# Substitutions in a nanobody against a DUF1659 protein

The starting design was a 118-residue nanobody modelled against a DUF1659 domain-containing protein from Acidaminococcaceae, where it lay across a helix, a strand and their adjoining loops. Nothing here was measured: every structure and outcome is a prediction.

Target sequence: MAAVMNVLKRSLNVSIARGEDADGNPVSKTYTYSNVKPDAEPAKMLAAGKALGSLFDNEVTGFVVVERSSLTEE

Starting nanobody: EVQLVESGGGLVQPGRSLTLSCAASGFTVSNTLMGWYRQAPGKQRELVAAILDSMLLFADSVKGRFTISRDNAKNSIYLQMNSLRPEDTALYYCAAVLTRGGSPIKYWGQGTQVTVSS

Predicted structure:
């Protein structure tokens, strides 16, 4: 009896600088790119994230891969 | 030569649907970062939706109402706009990001007007 982890959803979050709040703290807005392939290599995801960042005039402040997975028995 | 030709804009009533098309030439859409932007009078151009490979992005203001798709055979992308609101009124531009001389270069179509009004 084996446990299996199955990727249900993978997204790439790209954060874009949006100035400062009233207290002078940096503010970012996060854009979520859905339907990232579960087997995508980190280097390819980073390259895609940088390409997607070029859609914006503001500085990219970060990339985060978010993954939701299930655990099941086979 | 890179060209992007938008079509499908028009005057529609609130709550109705409209599909925009963008026919590309001079490059292949299948492997290209492409998207839709819009610019309302007196406002800055803003990103509405984008597609790269299987990855999709939507502006918060249009999530759940707009979809974006690609047809590789017709070398085109589409923006399906549902549940249109007056605030969706804008000139809609197709864009493609291509690498030229090692740098990303954004190419624009001429734009197609969408007006949502009773």
């Amino acid at each position: 009896m084996a446990a299996v982890m199955n990727v249900l959803k993978r997204s790439l979050n790209v954060s874009i600088a949006r100035g400062e709040d009233a207290d002078g703290n940096p503010v970012s807005k996060t854009y979520t790119y859905s339907n990232v392939k579960p087997d995508a290599e980190p280097a390819k995801m980073l390259a895609a994230g940088k390409a997607l960042g070029s859609l914006f005039d503001n500085e990219v402040t970060g990339f985060v891969v978010v993954e939701r997975s299930s655990l099941t028995e086979e | 030569e890179v060209q992007l030709v938008e079509s499908g804009g028009g005057l529609v009533q609130p709550g109705r649907s409209l599909t925009l098309s963008c026919a590309a030439s001079g490059f292949t859409v299948s492997n290209t970062l492409m998207g839709w932007y819009r610019q309302a009078p007196g406002k800055q151009r803003e990103l509405v939706a984008a597609i790269l490979d299987s990855m999709l992005l939507f502006a918060d203001s249009v999530k759940g109402r707009f979809t974006i798709s690609r047809d590789n055979a017709k070398n085109s992308i589409y923006l399906q706009m549902n549940s249109l609101r007056p605030e969706d009124t804008a000139l809609y531009y197709c864009a493609a990001v291509l690498t030229r001389g090692g740098s990303p270069i954004k190419y624009w179509g001429q734009g197609t007007q969408v007006t949502v009004s009773s």

Residues are numbered sequentially along each chain, without an antibody numbering scheme.

On the helix side, binder L33 in CDR1 rested against target A51, L52 and L55, while binder L52 in CDR2 met target A48 and L52. From the framework, Y37 hydrogen-bonded to the backbone of target L55, and L47 covered target L55 and F56. In CDR3, P104 touched target S54, and K106 hydrogen-bonded to the backbone of target S54 and L55.

CDR2 also followed the strand and the loop after it. Binder S54 hydrogen-bonded with target N35, M55 leaned on target V36, L56 paired backbone to backbone with target S34, and L57 lay against target Y31 and Y33. Framework D60 added a salt bridge to target K29.

## S54R and P104S

Combining S54R in CDR2 with P104S in CDR3 left predicted binding about the same. The arginine kept the hydrogen bonds to target N35 and reached target K37, while S104 lost the proline's contact with target S54. These changes may have offset each other, or neither may have mattered much. The starting sequence remained the working design.

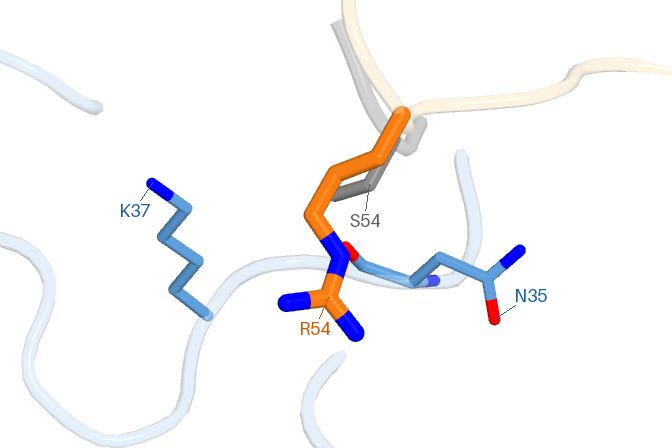
S54R beside target N35 and K37, with the old side chain in gray, the new one in orange and target residues in blue. These views use one predicted model apiece and draw its polar contacts as dashes; the text goes by what most predictions agree on, which may be fewer bonds.

## L57M

The CDR2 substitution L57M was favored by the calculation and entered the working design. Methionine lay against target Y31 and Y33 just as leucine had, so the contacts alone did not explain the gain. Its flexible, unbranched side chain may have fitted the aromatic rings more comfortably.

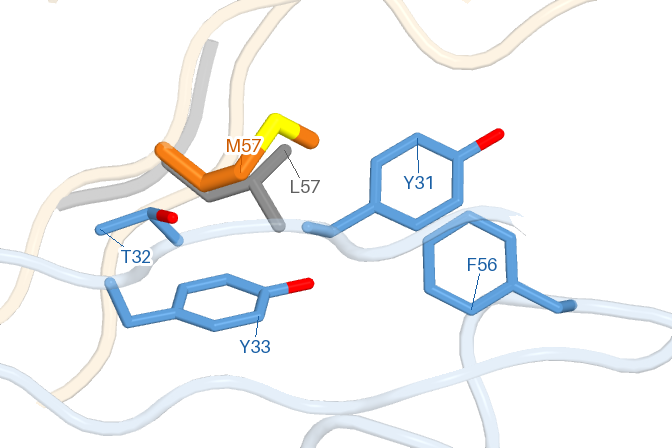
L57M with target Y31, T32, Y33 and F56.

## L33W

With L33W in CDR1, predicted binding was far weaker than for the working design. Leucine had fitted against A51, L52 and L55 on the target helix, but the tryptophan design could not be placed reliably on the target. The likely reading is that the large indole ring had too little room.

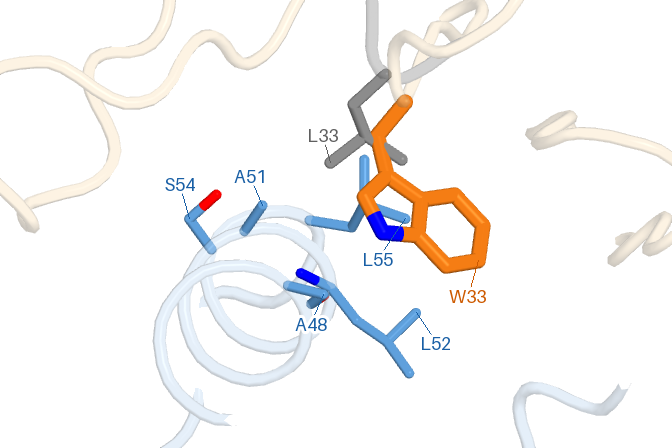
L33W with target A48, A51, L52, S54 and L55.

## L52D

Binder L52D, in CDR2, underperformed badly in silico. The leucine had covered target A48 and L52, and with aspartate no dependable binding arrangement emerged. Burying a carboxylate against nonpolar side chains strips away its water without supplying a polar partner, which probably contributed to the loss.

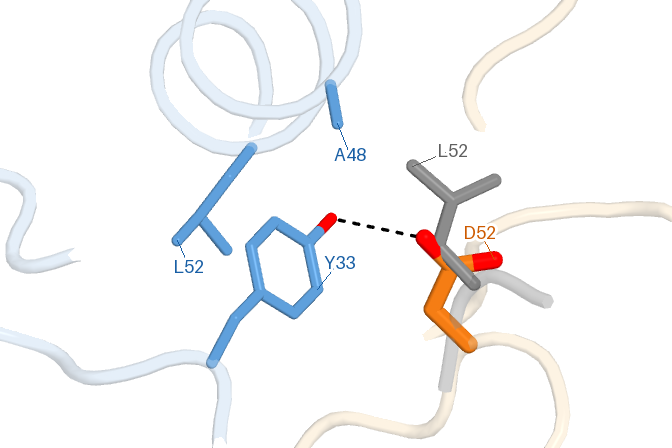
Binder L52D with target Y33, A48 and L52.

## L56F and K106L

The design pairing L56F in CDR2 with K106L in CDR3 was disfavored, and neither substitution was kept. Binder F56 preserved the backbone bond to target S34 and added side-chain contact with S34 and N35. L106 only grazed the target helix and could not replace lysine's hydrogen bond to the backbone of target L55.

Elsewhere, binder M55 and V97 gained contacts, while binder L33 and L52 both lost touch with target L52. The missing lysine bond was a plausible cause, but this design did not separate the two substitutions.

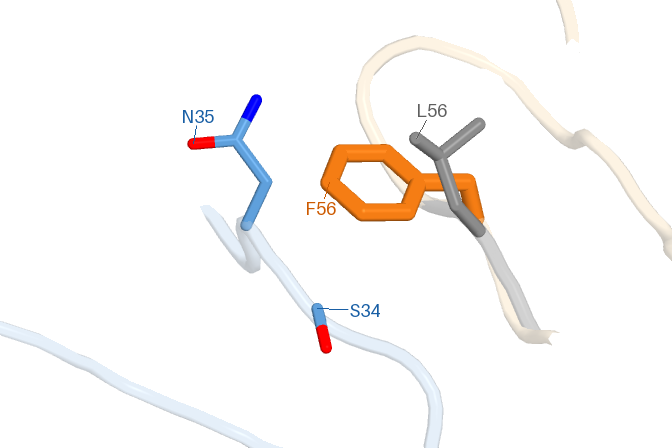
L56F with target S34 and N35.

## L52I

Changing binder L52 to isoleucine, L52I, made predicted binding far weaker. Where leucine had sat against target A48 and L52, isoleucine scarcely reached the latter, and a new contact between binder M57 and target T32 did not compensate. The isomers are similarly hydrophobic, but isoleucine branches closer to the backbone. Together with L52D, this suggested that the site needed leucine's shape as well as its nonpolar character.

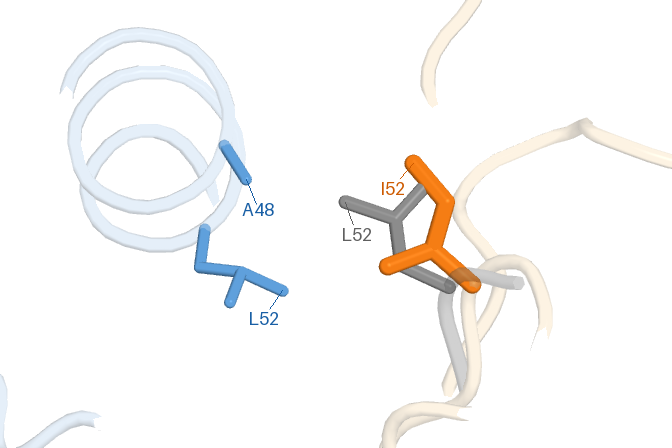
Binder L52I with target A48 and L52.

## L56V

L56V in CDR2 made no appreciable difference to the calculation, so leucine stayed. Valine maintained the backbone pairing with target S34 and made a further hydrogen bond to it through its own backbone. An interaction carried by the main chain can survive a change of side chain, which probably explained the tolerance.

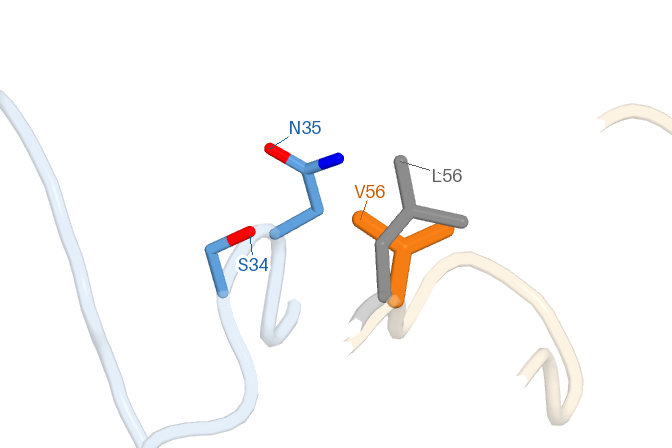
L56V with target S34 and N35.

## L33K and M57N

Together, L33K in CDR1 and M57N in CDR2 were strongly disfavored. The model gave no trustworthy complex from which to read new contacts. Lysine put a charge where leucine had met target A51, L52 and L55, and asparagine put a short polar group where methionine had met target Y31 and Y33. Either or both could have been responsible.

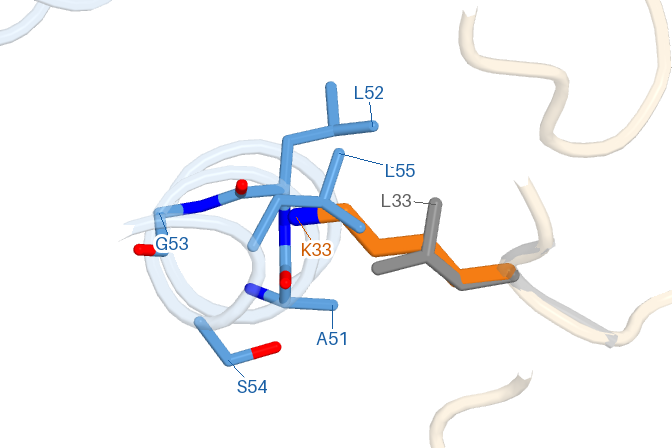
L33K, laid onto the earlier design's pose, with target A51, L52, G53, S54 and L55.

## L56Y and K106R

A design with L56Y in CDR2 and K106R in CDR3 outperformed the working design in silico, and both substitutions were carried forward alongside L57M. Tyrosine retained the backbone pairing and settled against target S34 and N35. Arginine kept lysine's interactions with target L55, hydrogen-bonded to the backbone of target S54 as well, and formed a salt bridge with target D57. Binder M57 also picked up target T32, while binder L33 lost target A51.

Arginine's broad, charged tip is well suited to backbone carbonyls at a helix end with an acidic residue nearby. This design alone, however, could not assign the credit.

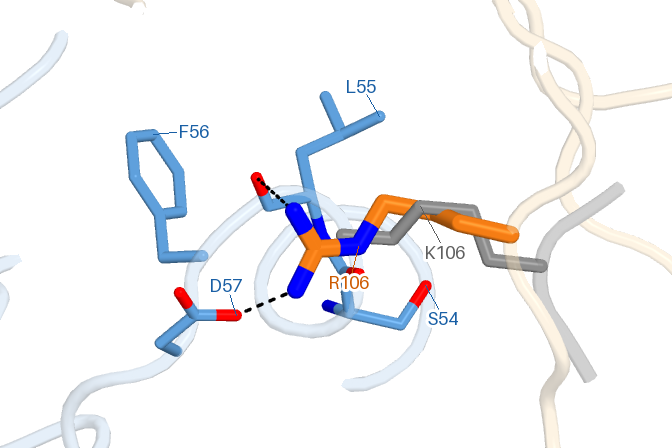
K106R with target S54, L55, F56 and D57.

## R106I

Predicted binding fell sharply with R106I in CDR3. Isoleucine still touched target L55, but the hydrogen bonds to the target backbone and the salt bridge to target D57 were gone. Nearby, binder L33 traded target L52 for A51, and binder V97 reached target L55. As a single substitution, this tied the loss to position 106 and suggested that nonpolar contact could not replace arginine's polar interactions.

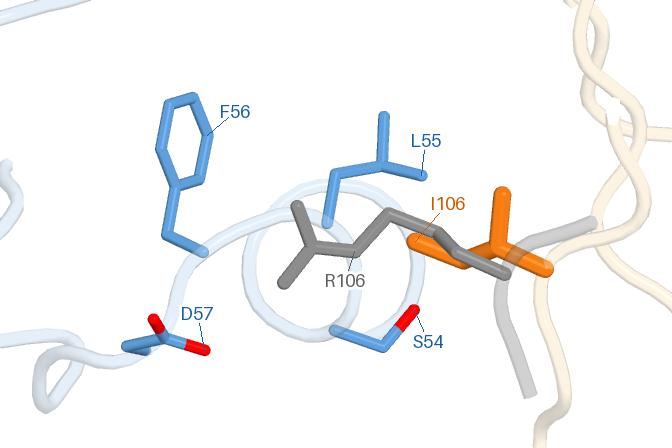
R106I with target S54, L55, F56 and D57.

## M55H

The calculation heavily disfavored M55H in CDR2. Methionine had rested on target V36, whereas histidine lay against target Y33 and N35 and hydrogen-bonded to the N35 backbone. Meanwhile, binder S54 lost its own bonds to N35, and R106 lost its bond to target L55, although binder M57 gained contact with target L52. Histidine's new hydrogen bond seemed to come at the cost of a hydrophobic contact and its neighbor's interactions.

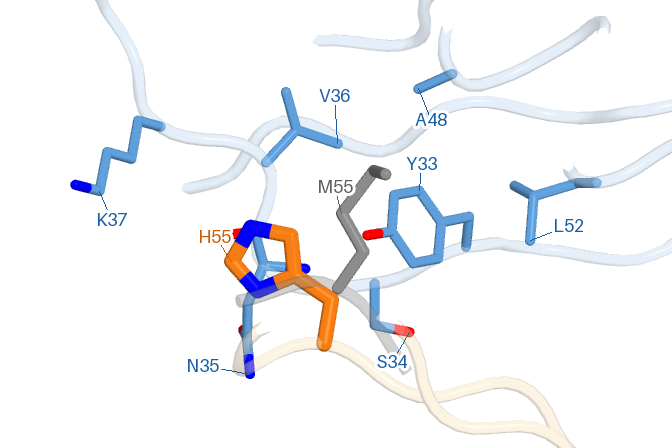
M55H with target Y33 through K37, A48 and L52.

## L33A

L33A in CDR1 gave stronger predicted binding and joined the working design. Leucine had been touching target L52 and L55, while alanine touched only A51. Around it, binder V97 came against target S54 and L55, and R106 gained contact with target F56 while giving up its hydrogen bond to L55.

A smaller side chain may have let CDR3 settle closer to the helix. That reading also fitted the poor results of the designs with tryptophan or lysine here.

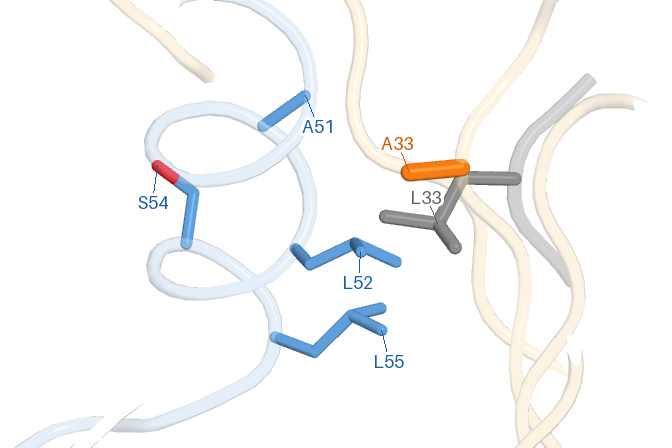
L33A with target A51, L52, S54 and L55.

## Y56V

The CDR2 substitution Y56V performed about as well as the working design in silico, and tyrosine was retained. Valine preserved the backbone pairing with target S34 but lacked the ring's contacts with S34 and N35, and binder S54 lost the bond from its backbone to target N35. The ring therefore appeared dispensable, pointing to K106R as the likelier source of the earlier joint gain.

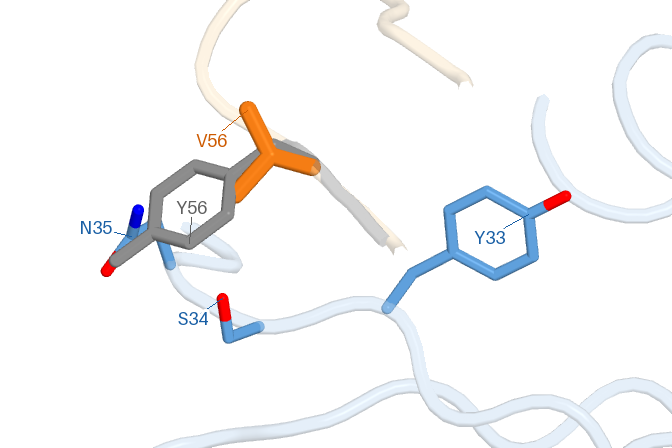
Y56V with target Y33, S34 and N35.

## M34I and R106F

Introducing M34I in CDR1 with R106F in CDR3 weakened predicted binding. Binder residue 34 made only glancing contact with target L55 before and after. Phenylalanine lay against L55, as binder A33 now did, but lost arginine's backbone bonds to target S54 and F56, its packing against F56 and its salt bridge to D57. The pattern resembled R106I, although a contribution from M34I could not be excluded.

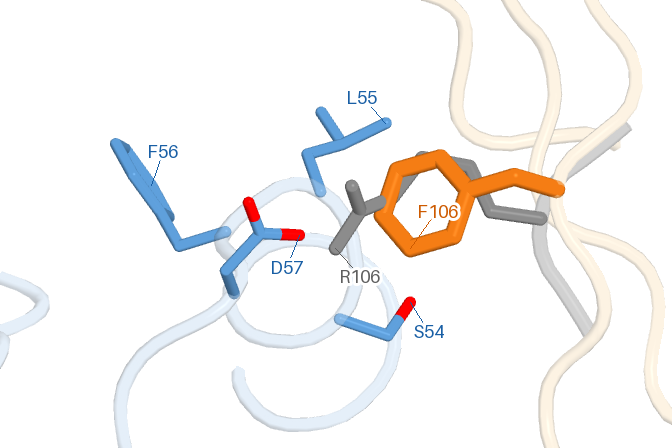
R106F with target S54, L55, F56 and D57.

## A33D

A33D in CDR1 underperformed by a wide margin in silico. Alanine had sat against target A51, and the aspartate design found no convincing position on the target. Aspartate is fairly small, so the likelier problem was its charge facing the nonpolar side of the helix.

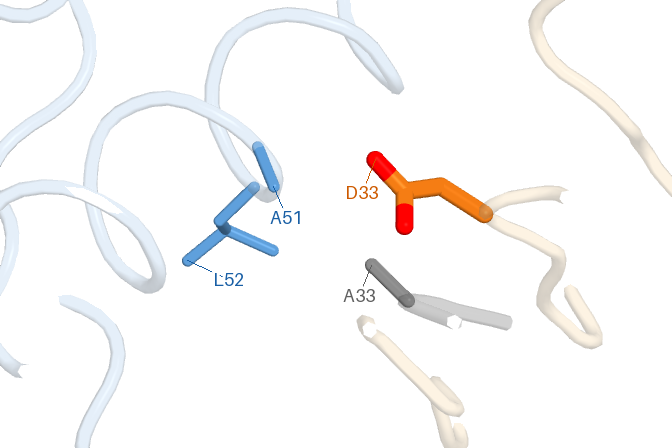
A33D with target A51 and L52.

## S54W

Binder S54W, in CDR2, was disfavored by the calculation. Tryptophan kept the bond from its own backbone to target N35 and reached target K37, but lost serine's side-chain bond to the N35 backbone. Arginine had preserved that bond in the earlier, roughly neutral paired design, suggesting that it mattered more than added contact with K37.

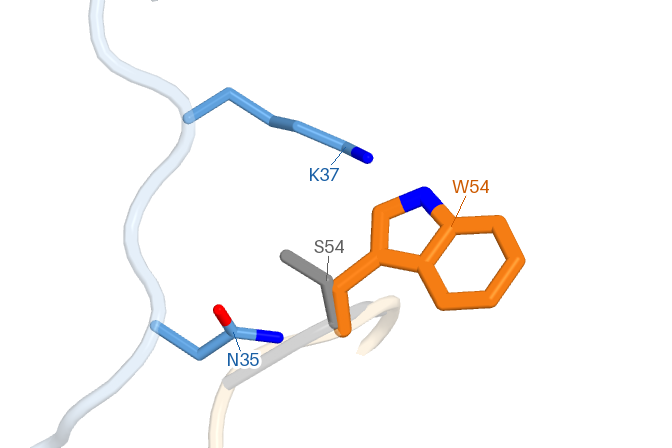
Binder S54W with target N35 and K37.

## The final design and what the target wants

The best design overall carried L33A, L56Y, L57M and K106R. Its predicted binding was far stronger than that of the start, and its interface was modelled with confidence.

Final nanobody: EVQLVESGGGLVQPGRSLTLSCAASGFTVSNTAMGWYRQAPGKQRELVAAILDSMYMFADSVKGRFTISRDNAKNSIYLQMNSLRPEDTALYYCAAVLTRGGSPIRYWGQGTQVTVSS

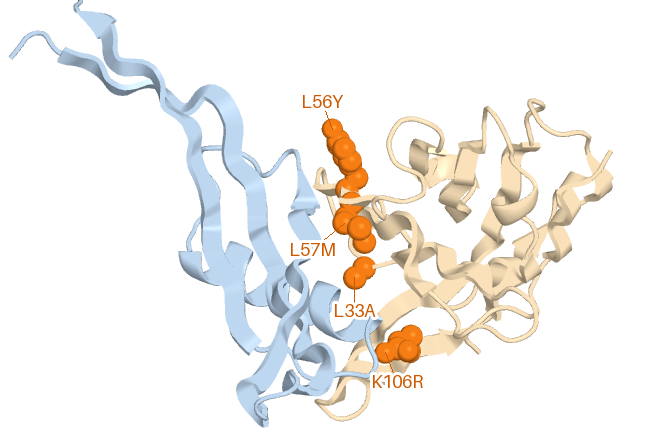
The whole final complex, with the target in pale blue, the binder in pale orange and side chains that differ from the start as orange spheres.

Against the target helix, the predictions favor closely fitted nonpolar side chains: a small alanine at binder position 33 and leucine specifically at 52. At the helix end they favor arginine at 106, which can bond to the target backbone and pair with target D57. Binder Y37, L47, V97 and P104 also lined this region, though none was tested alone.

Along the target strand and loop, the predictions favor methionine at binder 57 against target Y31 through Y33, methionine at 55 against target V36, and a side chain at 54 that can hydrogen-bond to the backbone of target N35. Binder position 56 appears to work mainly through its backbone, accepting leucine, valine or tyrosine.

The calculations argue against bulk or charge at binder 33, aspartate or isoleucine at 52, tryptophan at 54, histidine at 55, and a purely hydrophobic side chain at 106.